Side-chain replacements in an antibody Fv modelled against a hydrogenase maturation factor

A phenylalanine lies among valine, isoleucine and acidic side chains on the β-strands of the target, a hydrogenase maturation factor from Sulfolobaceae. The binder is an antibody Fv, whose residues are marked HC for the heavy chain and LC for the light chain and are numbered sequentially along each chain. All structures and binding outcomes here are computed, and none comes from measurement.

Target sequence: MCLSFPARVVQVEDPIAFVDYGNNVIEPVLLNGFEDIKEGDYVVVSYGMIMEKISEEEFREMLKYEEELARVVQDV

Starting design: VH: QVQLQQWGAGLLKPSETLSLTCAVYGGFFFLLTISWIRQPPGKGLEWIGEIELDGSTNYNPSLKSRVTMSVDTSKNQFSLKVSSVTAADTAVYFCALGHSNLYAMQVWGKGTTVTVSS VL: QSVLTQPPSASGTPGQRVSISCSGSSSNIGSNKVWWYQQLPGTAPKLLIFFNDYRPSGVPDRFSGSKSGTSASLAISGLRSEDEADYYCAARDSSLDATVFGTGTKVTVL

Predicted structure:
Amino acid sequence: MCLSFPARVVQVEDPIAFVDYGNNVIEPVLLNGFEDIKEGDYVVVSYGMIMEKISEEEFREMLKYEEELARVVQDV
Amino acid sequence: QVQLQQWGAGLLKPSETLSLTCAVYGGFFFLLTISWIRQPPGKGLEWIGEIELDGSTNYNPSLKSRVTMSVDTSKNQFSLKVSSVTAADTAVYFCALGHSNLYAMQVWGKGTTVTVSS
Amino acid sequence: QSVLTQPPSASGTPGQRVSISCSGSSSNIGSNKVWWYQQLPGTAPKLLIFFNDYRPSGVPDRFSGSKSGTSASLAISGLRSEDEADYYCAARDSSLDATVFGTGTKVTVL
Repeated sequence: MCLSFPARVVQVEDPIAFVDYGNNVIEPVLLNGFEDIKEGDYVVVSYGMIMEKISEEEFREMLKYEEELARVVQDV
Repeated sequence: QVQLQQWGAGLLKPSETLSLTCAVYGGFFFLLTISWIRQPPGKGLEWIGEIELDGSTNYNPSLKSRVTMSVDTSKNQFSLKVSSVTAADTAVYFCALGHSNLYAMQVWGKGTTVTVSS
Repeated sequence: QSVLTQPPSASGTPGQRVSISCSGSSSNIGSNKVWWYQQLPGTAPKLLIFFNDYRPSGVPDRFSGSKSGTSASLAISGLRSEDEADYYCAARDSSLDATVFGTGTKVTVL
């Protein structure tokens, strides 16, 4: 099971980005040395830090996978 | 999911000290800020103040002389005290969670009703 | 104390657009971001609009926010019965170093 989470960047305040995972809460994560993260970017977060910048299409695909995984976990 | 649980005494006599506690569950946060807000019956929201994990506080100037906030970081528990209460302090009291670089209160407790007898 | 001024009520029929104004000053709305809260009867407030116009996930897109000068506005398009609630704007006031709330608007769906 992957512990990486797709998110959208809402605001950047170096060394922190505030991200929206799609759960109604904006949370701080570490920029992790990324210098080009901007509001509206899509990212992958793991261990409370940005791991990579991703496309909107990849973001949507990862959200679909996360929703499918959440249904499986709830059924156990 | 981050959750807030509130408790404290709900019925007070004039001149007593109001004491409420708010606990944060469901996550570990740096930059955590807890705000306290009250709402008298049938009236709007009034910001009481805020406290950060390091104990730094900002209080509503109109209440500052009577308000004390504290944090027990080992338990993630935040306390509000309001001294010398009167009937005007009757309200629902909320705690709410935000972050130090943001002023928005994103997660709210369910509220604690405090009644000060006349 | 500076308080953000809102109309006490607003109303519309289902499907209509309702707008709620929020009037402040240069030390609050004029210098800082605006937040909007929805409070359904008997519940705690819920964050509705973040940073003037950002909708958190789960907030319907019929809610929109805007800000101009020292004023802000919340619009509800396609009004539904579940939108009947109290709505509050909020902002930081830099001169007070404090959060200020609007006076609140009760929205009624006719």

Each trial alters the running best and is compared with it. The starting design holds that place at first, although it has no reliably predicted position on the target.

Trial 1 puts proline in place of HC Phe29 and histidine in place of LC Tyr54, in CDR-H1 and CDR-L2 respectively. Neither original residue has contacts that can be assigned. The variant ranks worse and is set aside. Its placement is also uncertain, so the structures offer no explanation.

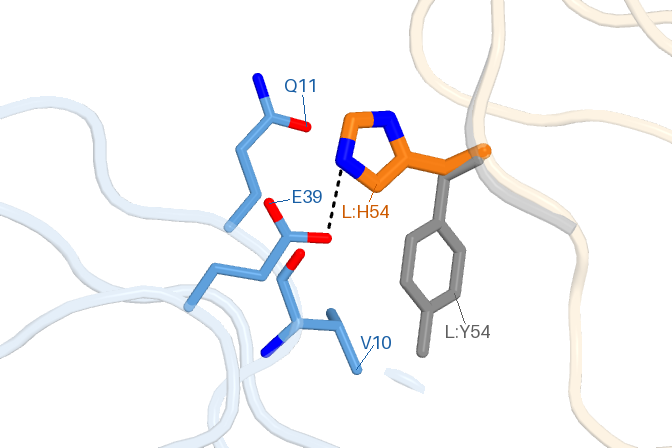
Histidine (orange) in place of LC Tyr54 (gray), with target Val10, Gln11 and Glu39 (blue) and the old binder laid onto the new pose. The close-ups each come from a single predicted structure, whose polar contacts are dashed; a bond that most other predictions lack is treated as absent in the text.

Trial 2 tests serine in place of LC Tyr54 alone, again with no defined contacts to start from. It ranks worse, and the starting design stays. The large aromatic side chain may be useful, but without a dependable pose its role cannot be read.

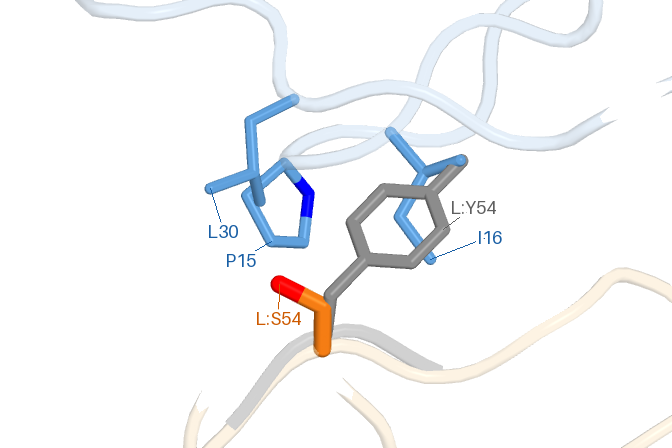
Serine in place of LC Tyr54, with target Pro15, Ile16 and Leu30 and the old binder laid onto the new pose.

Trial 3 introduces valine in place of LC Phe51, another CDR-L2 residue with no assignable partner. This design ranks better and becomes the running best. The Fv now takes a defined position, with LC Val51 resting against target Val10. A compact hydrophobic side chain may let the loop approach the strand more comfortably than a phenyl ring does.

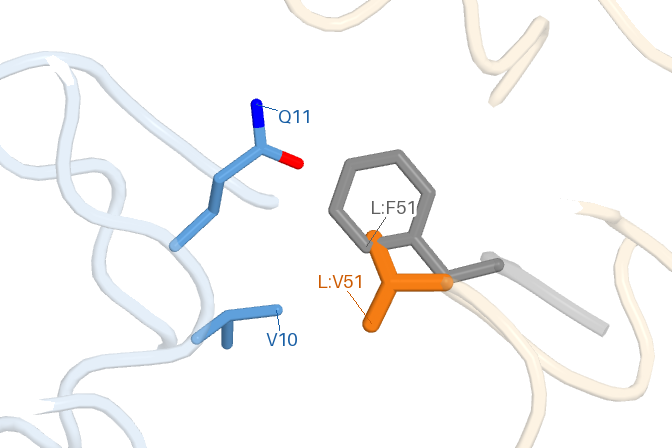
Valine in place of LC Phe51, shown with target Val10 and Gln11.

In trial 4, serine stands in place of HC Phe28, a CDR-H1 residue that lies against target Glu27. The ranking is essentially unchanged, and the running best keeps its phenylalanine. Serine only grazes target Glu27, while HC Leu31 gains contact with target Ile16. The ring appears dispensable, or its loss is offset nearby.

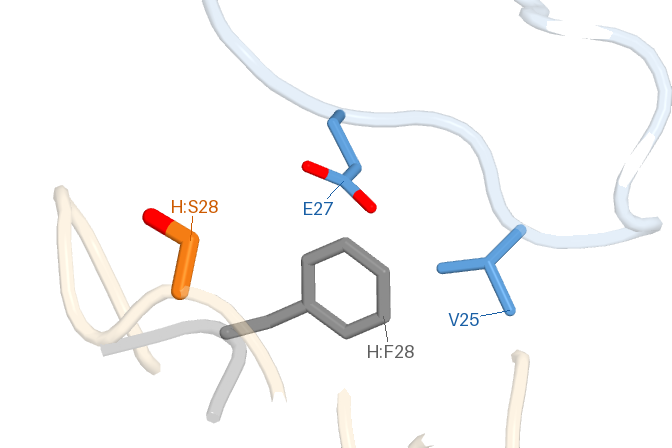
Serine in place of HC Phe28, shown with target Val25 and Glu27.

Trial 5 combines arginine in place of HC Phe30, lysine in place of HC Ser100 and valine in place of LC Phe50. Beforehand, HC Phe30 in CDR-H1 covers target Ile16 and Pro28, HC Ser100 in CDR-H3 brushes target Phe18, and the framework residue LC Phe50 meets target Val10 and Ile26. The combination ranks better, and all three replacements are carried forward. On the target, the arginine retains only Pro28, the lysine still just reaches Phe18, and the valine makes faint contact with Val10 and Ile26. The backbone of LC Ser57 gains a hydrogen bond to target Asp20. A small resettling of the light chain could explain the gain, but no single replacement can be credited.

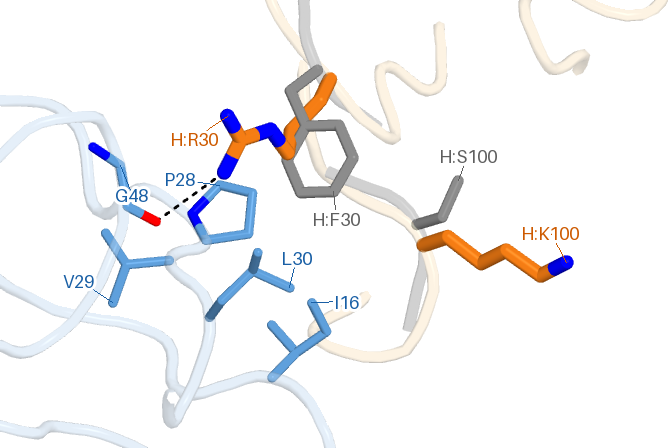
Arginine in place of HC Phe30 and lysine in place of HC Ser100, with target Ile16, Pro28 and Leu30.

Trial 6 puts lysine in place of LC Tyr54, which now lies against target Arg8, Val10 and Asp20 and hydrogen-bonds to that aspartate. The result ranks far worse and is dropped. No reliable pose remains. Although lysine could in principle pair with an aspartate, it lacks the flat ring and may be repelled by target Arg8.

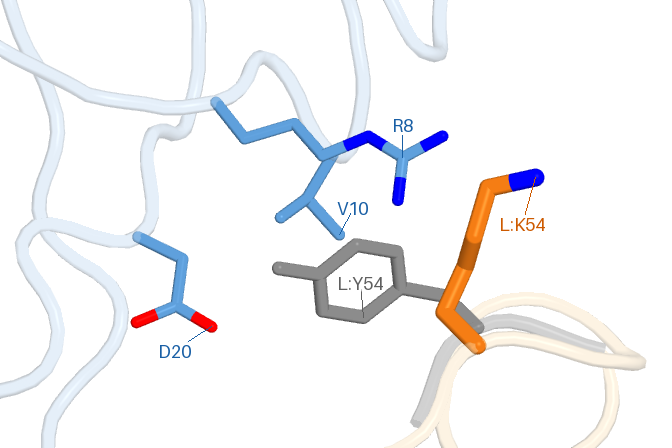
Lysine in place of LC Tyr54, overlaid on the earlier pose with target Arg8, Val10 and Asp20.

Trial 7 tries asparagine in place of LC Tyr54, starting from the same contacts with target Arg8, Val10 and Asp20. It too ranks far worse, so the tyrosine stays. The Fv again has no settled position. Since asparagine is neutral, charge alone cannot account for these losses, and a polar group without the reach and surface of tyrosine seems insufficient.

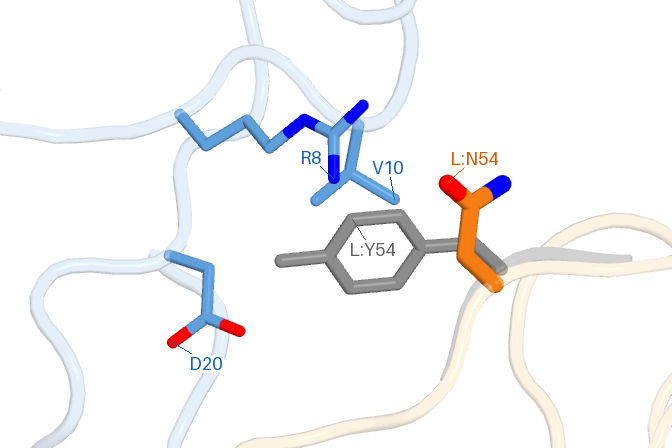
Asparagine in place of LC Tyr54, overlaid on the earlier pose with target Arg8, Val10 and Asp20.

Trial 8 puts phenylalanine in place of HC Arg30, which rests on target Pro28. The reversion ranks better and is kept. The ring touches both target Ile16 and Pro28 again, and this nonpolar patch probably suits it more than a charged side chain. By implication, the gain in trial 5 comes from HC Lys100, LC Val50 or both.

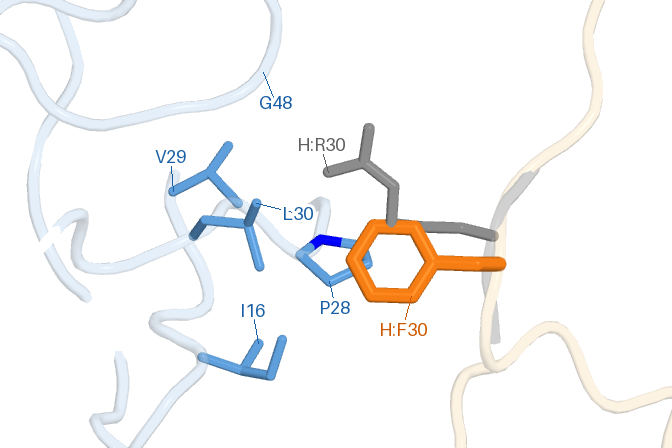
Phenylalanine in place of HC Arg30, shown with target Ile16, Pro28 and Leu30.

Trial 9 brings together aspartate in place of HC Asn101, arginine in place of LC Tyr54 and histidine in place of LC Arg55. The asparagine, in CDR-H3, hydrogen-bonds through its backbone to target Gln11, the tyrosine holds target Arg8, Val10 and Asp20, and LC Arg55 skims that aspartate. This variant ranks far worse and is discarded. Its position on the target is unresolved. Loss of the tyrosine is a plausible cause, though the other replacements may contribute.

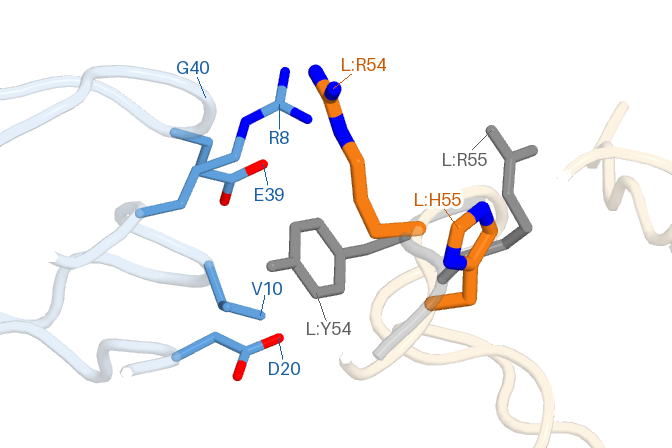
Arginine in place of LC Tyr54 and histidine in place of LC Arg55, overlaid on the earlier pose with target Arg8, Val10, Asp20 and Glu39.

Trial 10 pairs phenylalanine in place of LC Val51 with lysine in place of LC Tyr54. Both outgoing residues touch target Val10, and the tyrosine also engages target Arg8 and Asp20. The pair ranks far worse, and neither is retained. This time a pose survives, in which the phenylalanine spans target Val10, Gln11 and Phe18, and the lysine touches target Val10 and forms a salt bridge with target Glu39. LC Val50 gains packing on target Ile26, and LC Ser57 bonds to the backbone of target Gly22. However, HC His99 loses target Phe18, while HC Asn101 and Leu102 lose their contacts with target Gln11. The new light-chain contacts seem to come at the expense of CDR-H3.

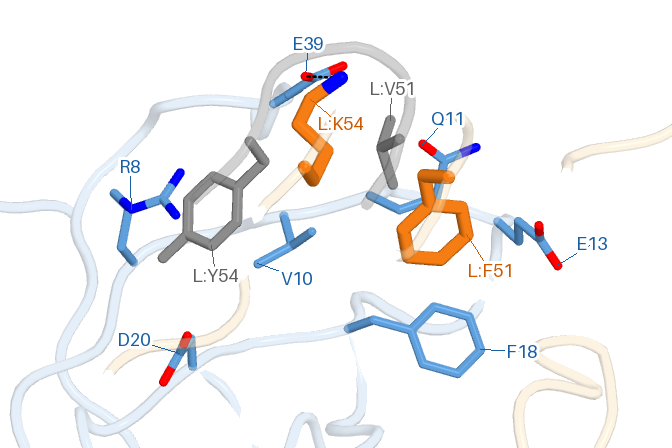
Lysine in place of LC Tyr54 and phenylalanine in place of LC Val51, with target Val10, Gln11, Phe18, Asp20 and Glu39.

Trial 11 sets tyrosine in place of HC His99, a CDR-H3 residue that contacts target Phe18 and Pro28 and hydrogen-bonds to the backbone of target Ile26. Ranking better, this variant becomes the running best. Tyrosine gives up the hydrogen bond but keeps both packing partners and adds target Glu27. Broader coverage of the strand by the larger ring probably outweighs the lost bond.

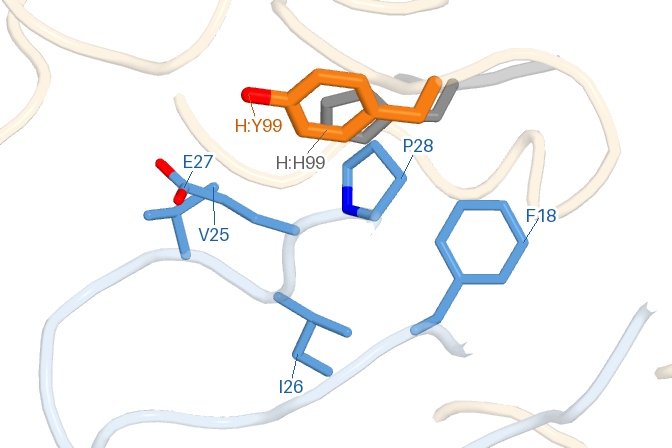
Tyrosine in place of HC His99, shown with target Phe18, Ile26, Glu27 and Pro28.

In trial 12, leucine stands in place of LC Val51, whose partner is target Val10. The design ranks worse, and valine remains. Leucine reaches target Gln11 as well, but HC Asn101 loses its backbone hydrogen bond to that glutamine and its contact with target Phe18, and HC Val2 parts from target Val25. As with phenylalanine here, extra bulk near target Gln11 may displace the heavy chain.

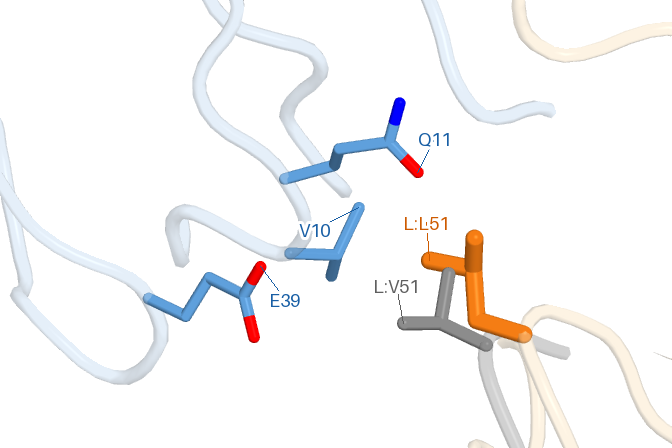
Leucine in place of LC Val51, shown with target Val10, Gln11 and Glu39.

Trial 13 alters CDR-H3 with isoleucine in place of HC Tyr99, lysine in place of HC Leu102 and serine in place of HC Val107. On the target, the tyrosine covers Phe18, Glu27 and Pro28, the leucine meets Gln11, Phe18 and Ile26, and the valine lightly touches Val25. The variant ranks far worse and goes no further. It cannot be placed reliably. Removing so much nonpolar surface while adding a charge is a likely reason, but the individual effects cannot be separated.

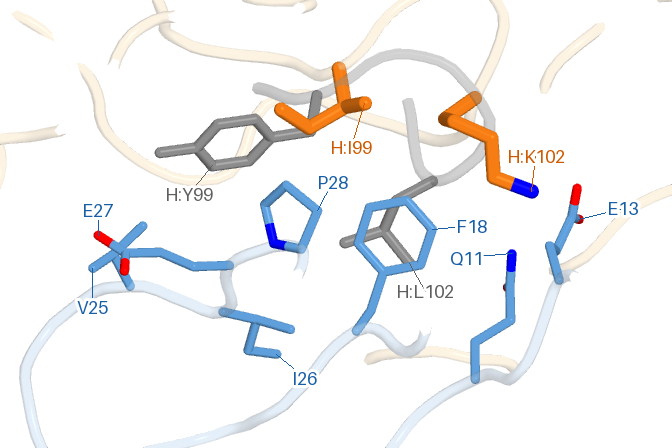
Isoleucine in place of HC Tyr99 and lysine in place of HC Leu102, overlaid on the earlier pose with target Gln11, Phe18, Ile26 and Pro28.

Trial 14 combines threonine in place of HC Ser56, proline in place of HC Leu102 and lysine in place of LC Tyr54. The serine, in CDR-H2, has no consistent partner. The leucine contacts target Gln11, Phe18 and Ile26, and the tyrosine contacts target Arg8, Val10, Asp20 and Ile26. Together the replacements rank far worse, leaving the running best unchanged. No dependable pose emerges, probably because two well-packed side chains are lost at once, and proline may also distort CDR-H3.

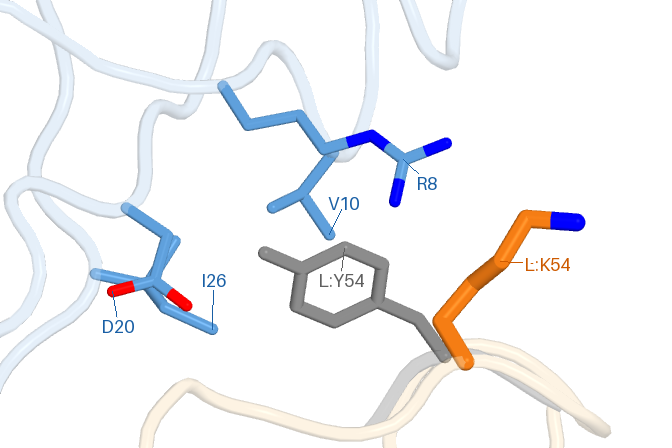
Lysine in place of LC Tyr54, overlaid on the earlier pose with target Arg8, Val10, Asp20 and Ile26.

Trial 15 makes a single replacement, valine in place of HC Leu102, which sits against target Gln11, Phe18 and Ile26. It ranks far worse and is not adopted. The Fv loses its defined position even though the side chain remains hydrophobic. Valine is shorter and branches closer to the backbone, so the reach and shape of leucine appear to matter.

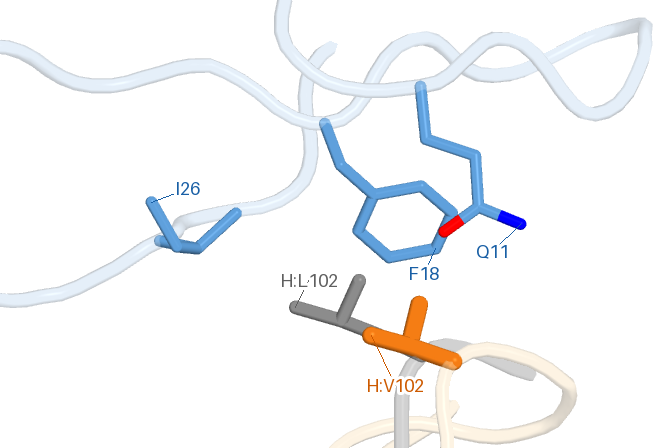
Valine in place of HC Leu102, overlaid on the earlier pose with target Gln11, Phe18 and Ile26.

Trial 16 puts isoleucine in place of HC Leu31 and phenylalanine in place of HC Lys100. The leucine, in CDR-H1, lies on target Ile16 and Pro28, while the lysine grazes target Phe18. The pair ranks worse and is set aside. Isoleucine adds target Phe18, which the new phenylalanine scarcely reaches. HC Phe29 gains target Pro28 and HC Asn101 gains target Glu13, but HC Phe30 loses target Ile16 and Pro28, and HC Val2 loses target Val25. Displacement of HC Phe30 may be the main cost, with either replacement possibly responsible.

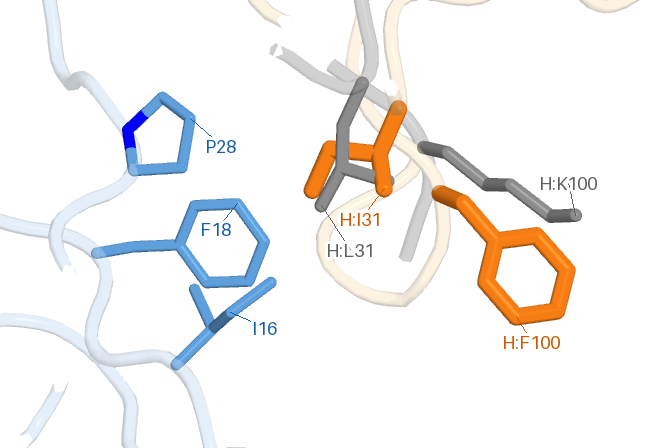
Isoleucine in place of HC Leu31 and phenylalanine in place of HC Lys100, with target Ile16, Phe18 and Pro28.

Trial 17 joins serine in place of HC Phe28 with lysine in place of LC Pro56. The phenylalanine now rests on target Glu27 and Pro28, and the proline, in CDR-L2, brushes target Asp20 and Ile26. This design ranks better, and both replacements are carried forward. HC Ser28 stays against target Glu27 and hydrogen-bonds to it through its own backbone, while LC Lys56 bonds to the backbone of target Asn24. HC Phe30 extends to target Leu30, LC Ser57 exchanges its bonds to target Asp20 for one to the backbone of target Gly22, and LC Tyr54 leaves target Arg8. The new polar contacts probably help. Serine alone makes no clear difference in trial 4, which points toward the lysine or the combination, although the background has since changed.

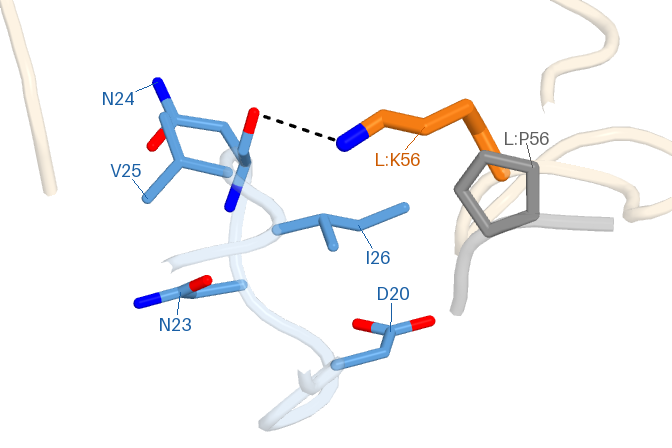
Lysine in place of LC Pro56, shown with target Asp20, Asn23, Asn24 and Ile26.

Trial 18 tests valine in place of HC Leu102 together with lysine in place of LC Tyr54. The leucine touches target Phe18 and Ile26, and the tyrosine touches target Val10, Ile26 and Asp20, with its hydrogen bond to the aspartate intact. The variant ranks far worse and is dropped. Its placement is uncertain, as with each replacement alone, suggesting that the recently gained hydrogen bonds cannot compensate.

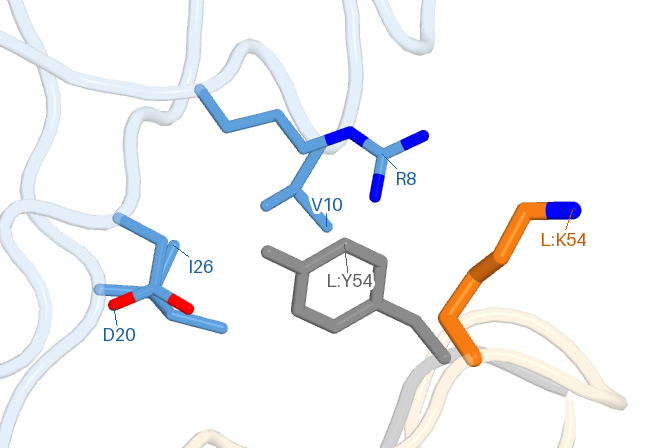
Lysine in place of LC Tyr54, overlaid on the earlier pose with target Arg8, Val10, Asp20 and Ile26.

The best design overall is that of trial 17, which ranks far better than the start and has a well-defined predicted interface. It differs from the start by HC Ser28, Tyr99 and Lys100 and by LC Val50, Val51 and Lys56.

Final design: VH: QVQLQQWGAGLLKPSETLSLTCAVYGGSFFLLTISWIRQPPGKGLEWIGEIELDGSTNYNPSLKSRVTMSVDTSKNQFSLKVSSVTAADTAVYFCALGYKNLYAMQVWGKGTTVTVSS VL: QSVLTQPPSASGTPGQRVSISCSGSSSNIGSNKVWWYQQLPGTAPKLLIVVNDYRKSGVPDRFSGSKSGTSASLAISGLRSEDEADYYCAARDSSLDATVFGTGTKVTVL

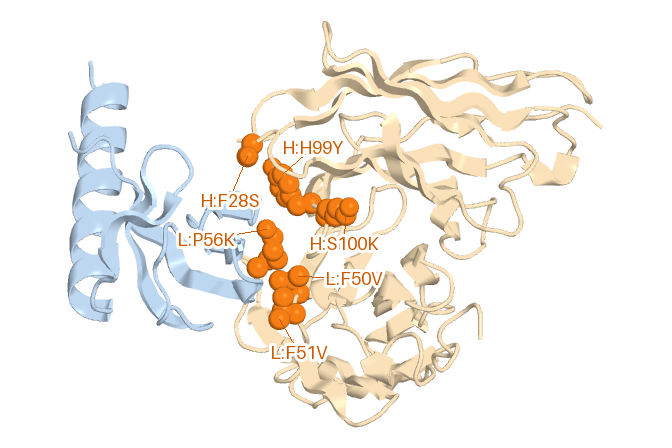
The whole final complex, with the target in pale blue, the binder in pale orange and side chains that differ from the start as orange spheres.

The predictions favor a binder that covers the nonpolar strand residues of this target with closely fitted side chains. The clearest preferences are tyrosine at LC 54, lying on target Val10 and Ile26 while hydrogen-bonding to target Asp20, and leucine at HC 102, reaching target Phe18 and Ile26. Aromatic rings are also favored at HC 30, where phenylalanine covers target Ile16, Pro28 and Leu30 beside HC Leu31, and at HC 99, where tyrosine lies along target Glu27 and Pro28. At LC 51, a compact valine suits target Val10.

Around this core, the favored model places hydrogen bonds from the backbones of HC Ser28 and Asn101 to target Glu27 and Gln11, and from LC Lys56 and Ser57 to the target loop at Asn24 and Gly22. LC Lys33 forms a salt bridge with target Glu39, though no trial tests it. The predictions disfavor charged or small polar residues at LC 54, a shorter side chain at HC 102, arginine at HC 30 and extra bulk at LC 51. They also caution against gaining local contacts at the price of shifting CDR-H3 or HC Phe30 off the target.